# A helical minibinder against a Cereibacter SPW repeat protein

The starting design was an 88-residue minibinder that rested its first and third helices against an SPW repeat-containing protein from Cereibacter.

Target: MNLLEPDAQPHQPYAWLTNQAAHSAVVGLPLGLLALGLSIPPEAVPPAVALIYLIVWERLIQRGPDLRDSLTDTAHVAAGATLITAALNWGYWPTVGVLAVWATMLAAGIWRRT

Starting binder: SREDEVKLILKLFKGFAEYLLEKYGNTEETKEEAKEAQEKIEEAMKKVEEKEKKKKGGDDDDDDDDDEILIDVLKKIIKLLLAIAANQ

This is the structural model for those sequences.
């Protein structure tokens, strides 16, 4: 698995799915939870997590050659942060909506690779 | 190019800082921190533009300076977010 490279699995839909799910669950969710624990307002949490991840991980550590792939990874990180924010602050139906958007993002990525 | 990517990131920070000032700049502390973040972002944009002109001559040590510029802006944004959290 190569979380340090954009779109490392262009023709392997299951490897791609696993990679993007990890961005959401292992990076986005924990960072979102941390930001909420620091009392950052819920509306600011997803954009803050996305920008911090984009700069720190994709540009300073990974140095990805393709910005489009960095933005895709960042979008899945943002989805994870939005999910935890919605679950803790906005209630059941907004959380279901975020899950639907996240599932659609993953499905679209799988379709592109099959 | 690297400088084009850094410019885009700085524009995103600029927009985010403006949003935070408009929505959460309601105390003396949060207003001051938001203005400081805006000033740092403008300073960073000027530094990147100056480096871009200089880099046309083939200078290859720019990546470390770009990282420092982005880290400085990131620090100010984090400080602004923490100020907002303290004042909510």
């Amino acid at each position: 698995m190569n979380l340090l490279e954009p779109d490392a699995q262009p023709h392997q839909p299951y490897a791609w799915l696993t990679n993007q799910a990890a961005h959401s669950a292992v990076v986005g969710l924990p960072l979102g939870l941390l930001a909420l624990g620091l009392s950052i307002p819920p509306e600011a949490v997803p954009p803050a997590v996305a920008l911090i991840y984009l700069i720190v991980w994709e540009r300073l550590i990974q140095r990805g050659p393709d910005l489009r792939d960095s933005l895709t990874d960042t979008a899945h990180v943002a989805a994870g942060a939005t999910l935890i924010t919605a679950a803790l602050n906005w209630g059941y139906w907004p959380t279901v909506g975020v899950l639907a958007v996240w599932a659609t993002m993953l499905a679209a990525g799988i379709w592109r690779r099959t | 190019s690297r400088e084009d990517e850094v410019k885009l990131i700085l524009k995103l920070f600029k927009g985010f800082a403006e949003y935070l000032l408009e929505k959460y700049g309601n105390t003396e502390e949060t207003k001051e921190e938001a203005k400081e973040a805006q000033e740092k972002i403008e300073e960073a944009m000027k530094k990147v533009e100056e480096k871009e002109k200089k880099k046309k001559g083939g200078d290859d040590d720019d990546d470390d300076d770009d990282d420092e510029i982005l880290i400085d802006v990131l620090k100010k944004i984090i400080k602004l977010l923490l100020a907002i959290a303290a004042n909510q």

The binder's Ile9, Leu12, Phe13, Phe16 and Leu74 covered a hydrophobic helical stretch of the target that included Leu51, Ile52 and Ile55. At one end, binder Glu5 formed a salt bridge with target Arg59. At the other, the binder's C-terminal residues met the target loop from Ser39 to Pro41. All structures and binding effects here were computed, not measured. Each candidate was built from the best design so far, the incumbent, and compared with it.

## The two ends of the site

V6T with L82F was predicted to strengthen the interaction. Val6 had made no lasting contact, whereas the threonine hydroxyl hydrogen-bonded to target Arg59. Leu82 had only grazed target Leu38, and the larger phenylalanine settled against it. Either could explain the gain, and both were kept.

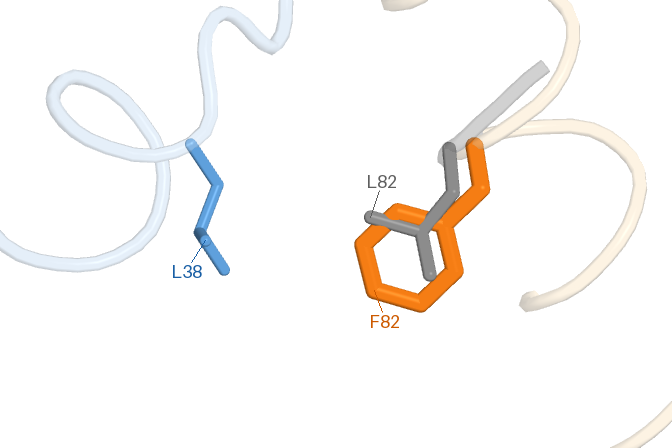
L82F beside target Leu38, with the old side chain gray, the new one orange and target residues blue. Each close-up shows one of several predicted models, with close polar atoms joined by dashes; a bond that most other predictions lack is treated as absent in the text.

E5D with D63E was computed to be favorable for binding. The shorter Asp5 gave up the salt bridge to target Arg59 but still touched target Leu67. Binder position 63, previously just brushing Arg59, now reached target Arg63 and paired with it. The new pairing may have outweighed the lost one. This became the incumbent.

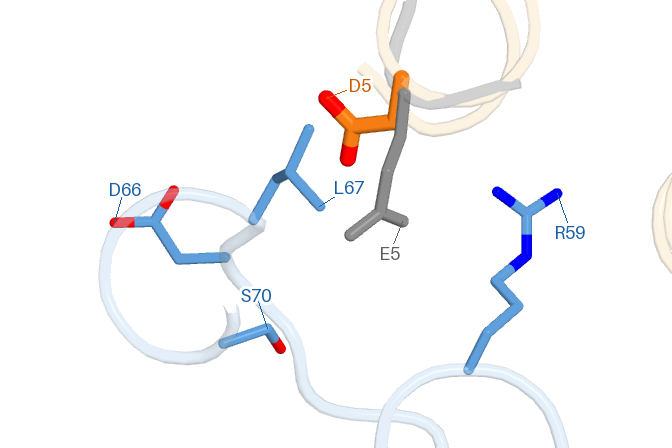
E5D with target Arg59, Asp66, Leu67 and Ser70.

## The hydrophobic middle and its border

In the I9R and L12R candidate, predicted recognition was far poorer. Ile9 and Leu12 had lain against target Ile55 and Leu51, and with arginines there the binder could not be placed reliably. Burying charges on an oily surface was the likely cost.

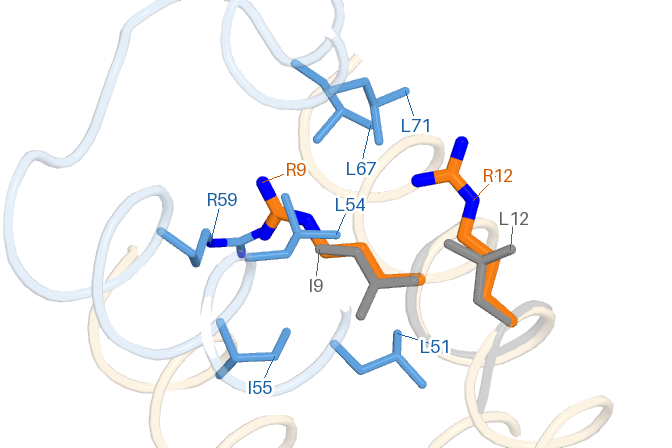
I9R and L12R overlaid on the earlier pose, near target Leu51, Ile55 and Arg59.

The expected effect of L8V with I71L was favorable. Both residues kept their target partners, Leu67 and Leu60 respectively. Elsewhere, the backbone of binder Arg2 gained a hydrogen bond to target Arg59, and Ile9 and Leu70 picked up target Leu54 and Ile55, while Leu12 drew away from target Leu51. That suggested a small reseating, and both changes were carried forward.

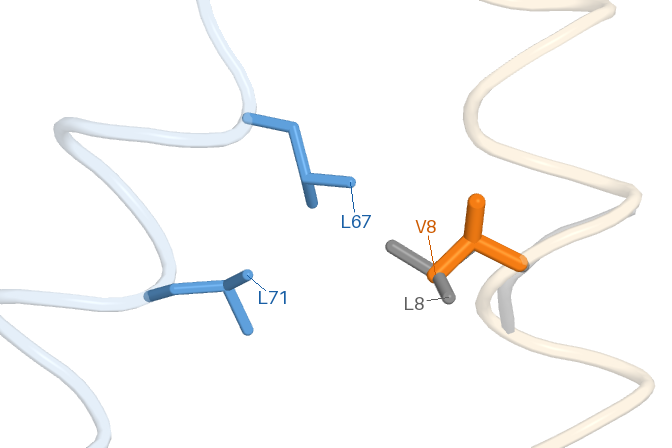
L8V with target Leu67 and Leu71.

D66R with D67Y made the modelled interaction much weaker, leaving no dependable pose. Binder Asp66 had been peripheral, but Asp67 had bridged target Arg59 and Arg63 while touching Leu60. Removing two acids and adding a positive charge probably clashed with this basic patch.

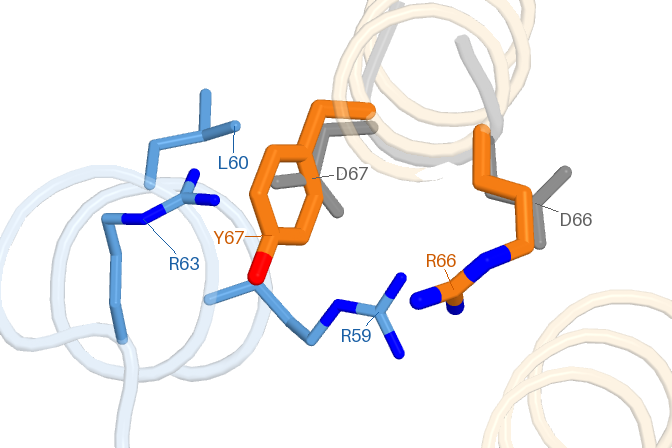
D66R and D67Y overlaid on the earlier pose, near target Arg59, Leu60 and Arg63.

L12I with L71F was predicted to be about neutral. Position 12 still only skimmed target Leu51, and Phe71 met target Leu60 as leucine had, suggesting room for different hydrophobic shapes. Binder Leu74 gained Leu51, while Arg2 lost its hydrogen bonds to target Arg59. The incumbent stayed.

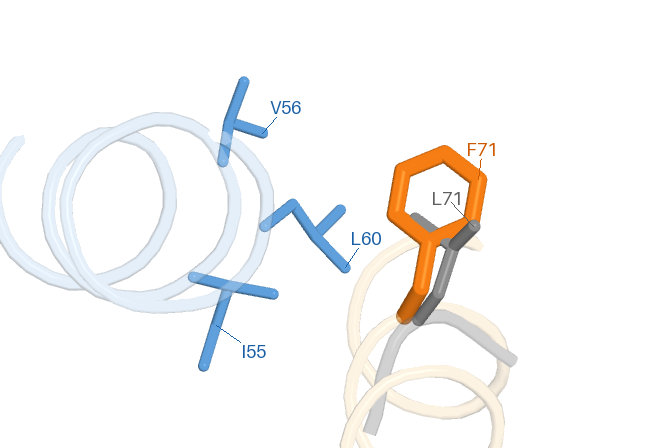
L71F with target Ile55, Val56 and Leu60.

## The target's arginines and the binder's termini

With R2I alone, computed recognition was far poorer. Despite the nearby like charges, binder Arg2 had lain along target Arg59, hydrogen-bonding both to that residue's backbone and through its own. Isoleucine made no stable contact, and binder Thr6 and Asp67 also lost their bonds to Arg59. The long polar side chain seemed to organize this corner.

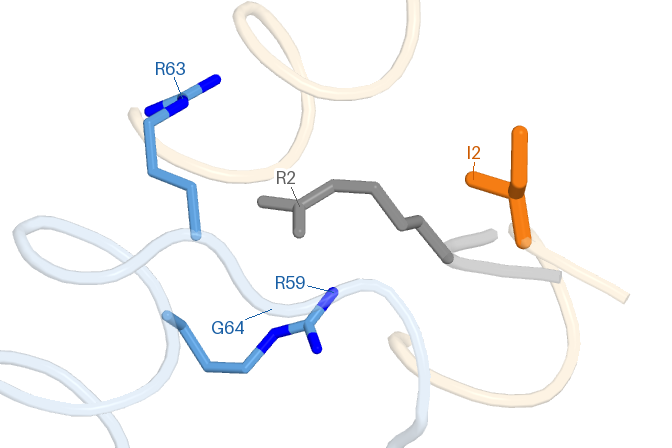
R2I with target Arg59, Arg63 and Gly64.

For R2D with T6Y, the predicted effect was strongly unfavorable. An acid near target arginines might look attractive, but neither Asp2 nor Tyr6 held on to the target, so both positions lost their hydrogen bonds to Arg59. Aspartate was perhaps too short, and tyrosine too bulky.

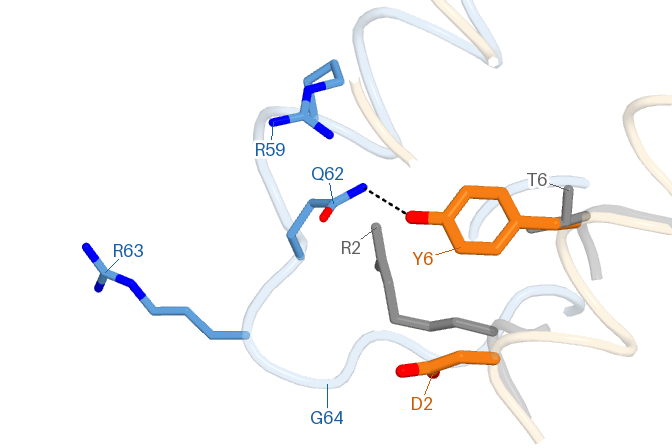
R2D and T6Y with target Arg59, Gln62, Arg63 and Gly64.

L81F made the predicted interaction much weaker. Leu81 had nestled against target Ile40, and phenylalanine left the binding pose uncertain. The space probably could not accommodate a rigid ring.

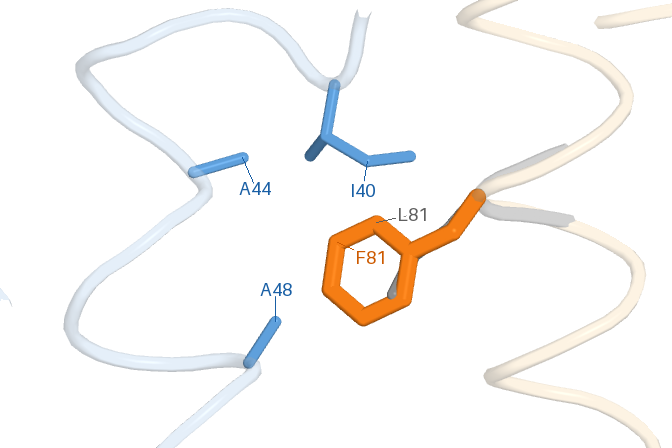
L81F overlaid on the earlier pose, near target Ile40, Ala44 and Ala48.

D5G with D67E was computed to be very unfavorable. Glycine largely gave up the contact with target Leu67 and may have loosened the helix. The longer binder Glu67 kept target Leu60 and Arg63 but lost the salt bridge to Arg59. Either could have done the damage.

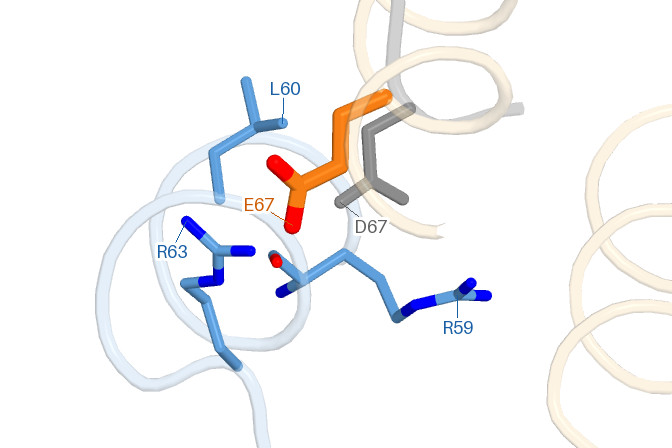
D67E with target Arg59, Leu60 and Arg63.

In the T6D candidate, modelled recognition was poorer, even though threonine's hydrogen bond to target Arg59 became a salt bridge. Binder Arg2 lost its hydrogen bonds to Arg59, so the acid may have disturbed that arrangement. The same loss had been tolerated with L12I and L71F, however, so it was at best a partial explanation.

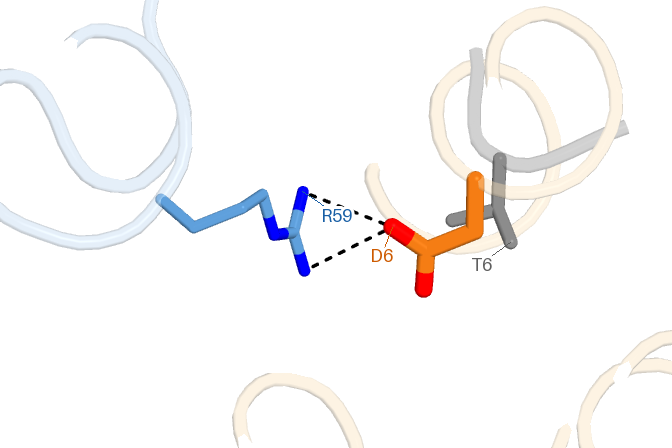
T6D with target Arg59.

The expected effect of I9V with Q88E was strongly unfavorable. The smaller Val9 kept target Ile55 but no longer reached Leu54, and binder Arg2 and Leu70 lost contacts too. Position 88 touched the target only lightly before and after. Thinner packing was a plausible cause, though neither change was tried alone.

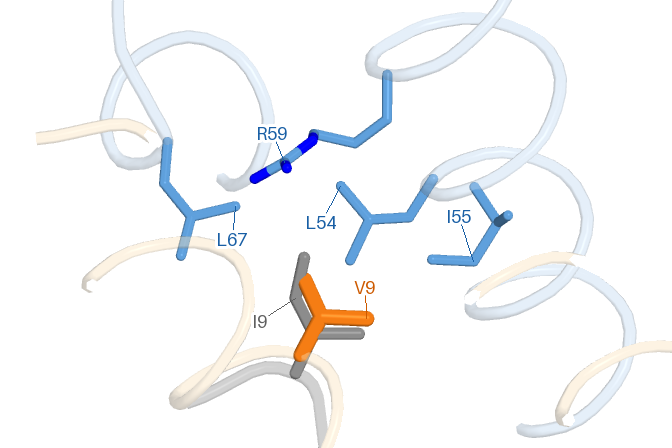
I9V with target Leu54, Ile55, Arg59 and Leu67.

## From the target's Pro41 loop along its helix

K23F with Y24S made the computed interaction far weaker. Phe23 still touched target Glu43, but without lysine's complementary charge. Tyr24 had covered target Pro41 and hydrogen-bonded to Glu43, and serine did neither. A new bond from binder Tyr19 to the Glu43 backbone apparently could not compensate.

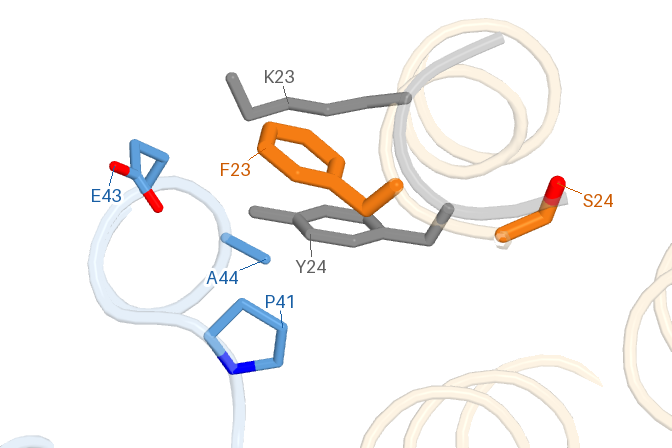
K23F and Y24S with target Pro41, Glu43 and Ala44.

T6D with F16N was predicted to be highly unfavorable, and no reliable complex emerged. Phe16 had spanned target Pro47, Ala48 and Leu51, a nonpolar patch ill-suited to asparagine. Since T6D alone had cost less and retained a pose, losing the ring probably added the further harm.

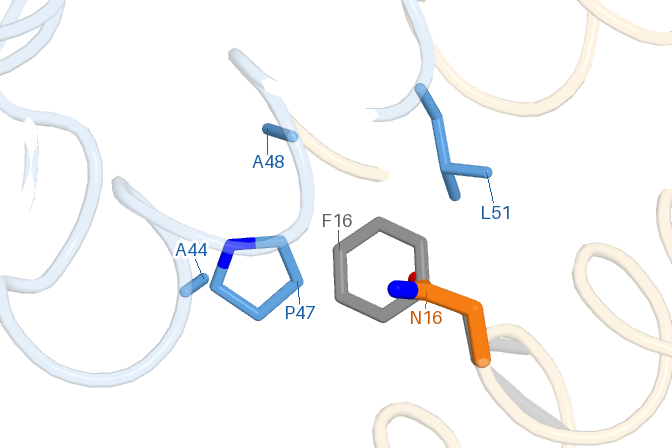
F16N with target Ala44, Pro47, Ala48 and Leu51.

With D5E and L74W, predicted recognition was far poorer, and the binder's placement was again uncertain. Asp5 had touched target Leu67, and Leu74 had fitted against target Ile52 and Ile55. Glu5 had been accommodated in the starting design, so crowding by tryptophan was the likelier cause.

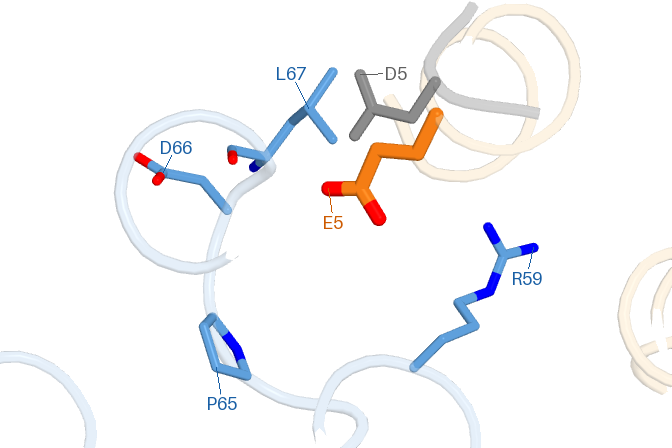
D5E with target Arg59, Pro65, Asp66 and Leu67.

The modelled effect of F13L was favorable. Leucine kept the ring's partners, target Leu51 and Ile55, and binder Leu12 regained Leu51, although Ile9 and Leu70 lost target Leu54 and Ile55. The smaller side chain may have let the helix settle, but the contacts alone did not explain the gain. This became the incumbent.

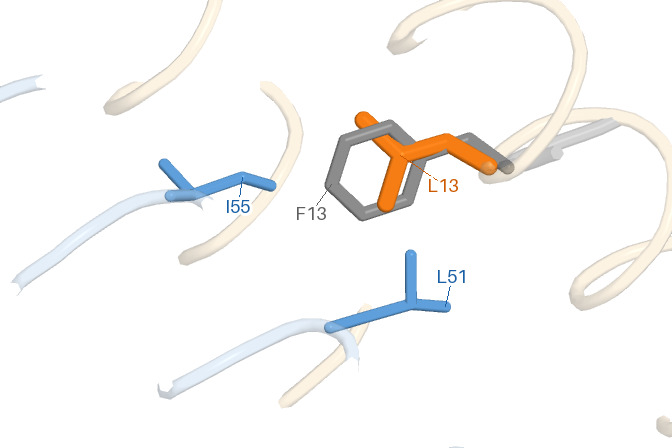
F13L with target Leu51 and Ile55.

D67S with L74K made the predicted interaction weaker. Binder Ser67 lost the salt bridges to target Arg59 and Arg63, along with the Leu60 contact. Lys74 kept target Ile55 but not Ile52, and brought a charge to a hydrophobic surface. Both plausibly contributed.

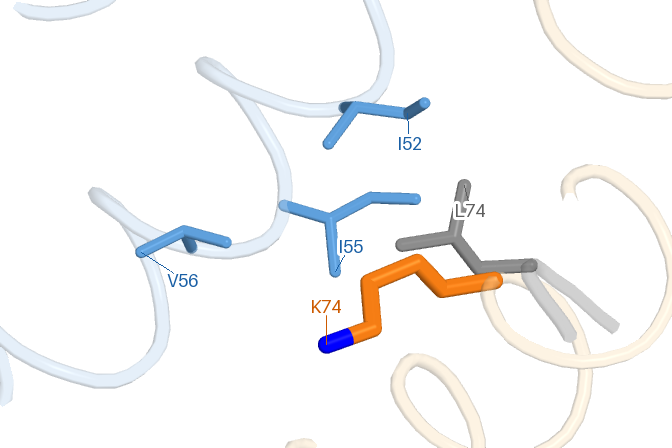
L74K with target Ile52, Ile55 and Val56.

V8T with L81A was computed to be unfavorable. Thr8 still met target Leu67, but Ala81 hardly reached target Ile40, and binder Leu12 and Leu74 lost target Leu51 and Ile52. A gap at position 81 was a reasonable, though unisolated, explanation.

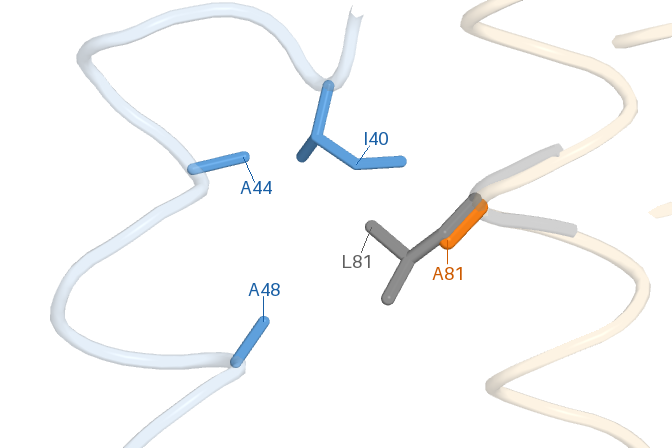
L81A with target Ile40, Ala44 and Ala48.

## The whole interface

The best design was the F13L candidate, which also carried E5D, V6T, L8V, D63E, I71L and L82F. It was predicted to bind far better than the start, with a confidently modelled interface. In that model, binder Asp64 paired with target Arg63, while Glu63 no longer did.

Final binder: SREDDTKVILKLLKGFAEYLLEKYGNTEETKEEAKEAQEKIEEAMKKVEEKEKKKKGGDDDDEDDDDEILLDVLKKIIKLLFAIAANQ

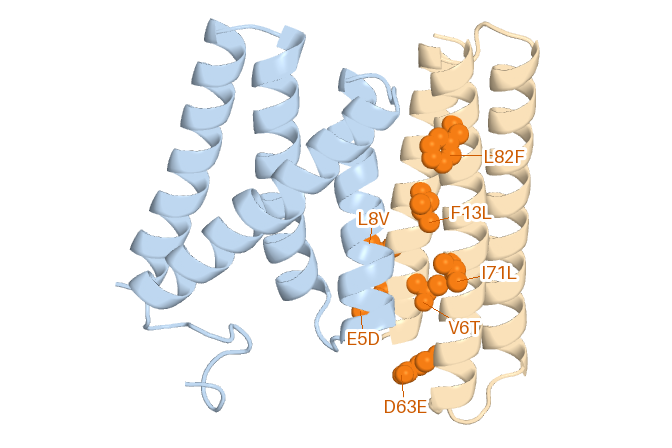
The final complex, with the target pale blue, the binder pale orange and side chains that differ from the start as orange spheres.

The predictions favored a closely fitted hydrophobic center. That meant binder Ile9, Leu13 and Leu74 over the target's Leu51, Ile52 and Ile55, with aromatic Phe16 across Pro47 and Ala48. Toward the target's loop, they favored Leu81 against Ile40, Phe82 against Leu38, and Tyr24 reaching Pro41 and Glu43. Binder positions 12 and 71 appeared more tolerant of hydrophobic substitutions.

Around the target's Arg59 and Arg63, the predictions favored specific geometry over simple charge matching: arginine at binder position 2, neutral threonine at 6 and aspartate at 67. They disfavored replacing Arg2, putting an acid at 6 or a ring at 81. They also went against candidates that put charges or polar groups in the hydrophobic center, enlarged Leu74, or trimmed Ile9, Tyr24 or Leu81, though that evidence came from paired changes.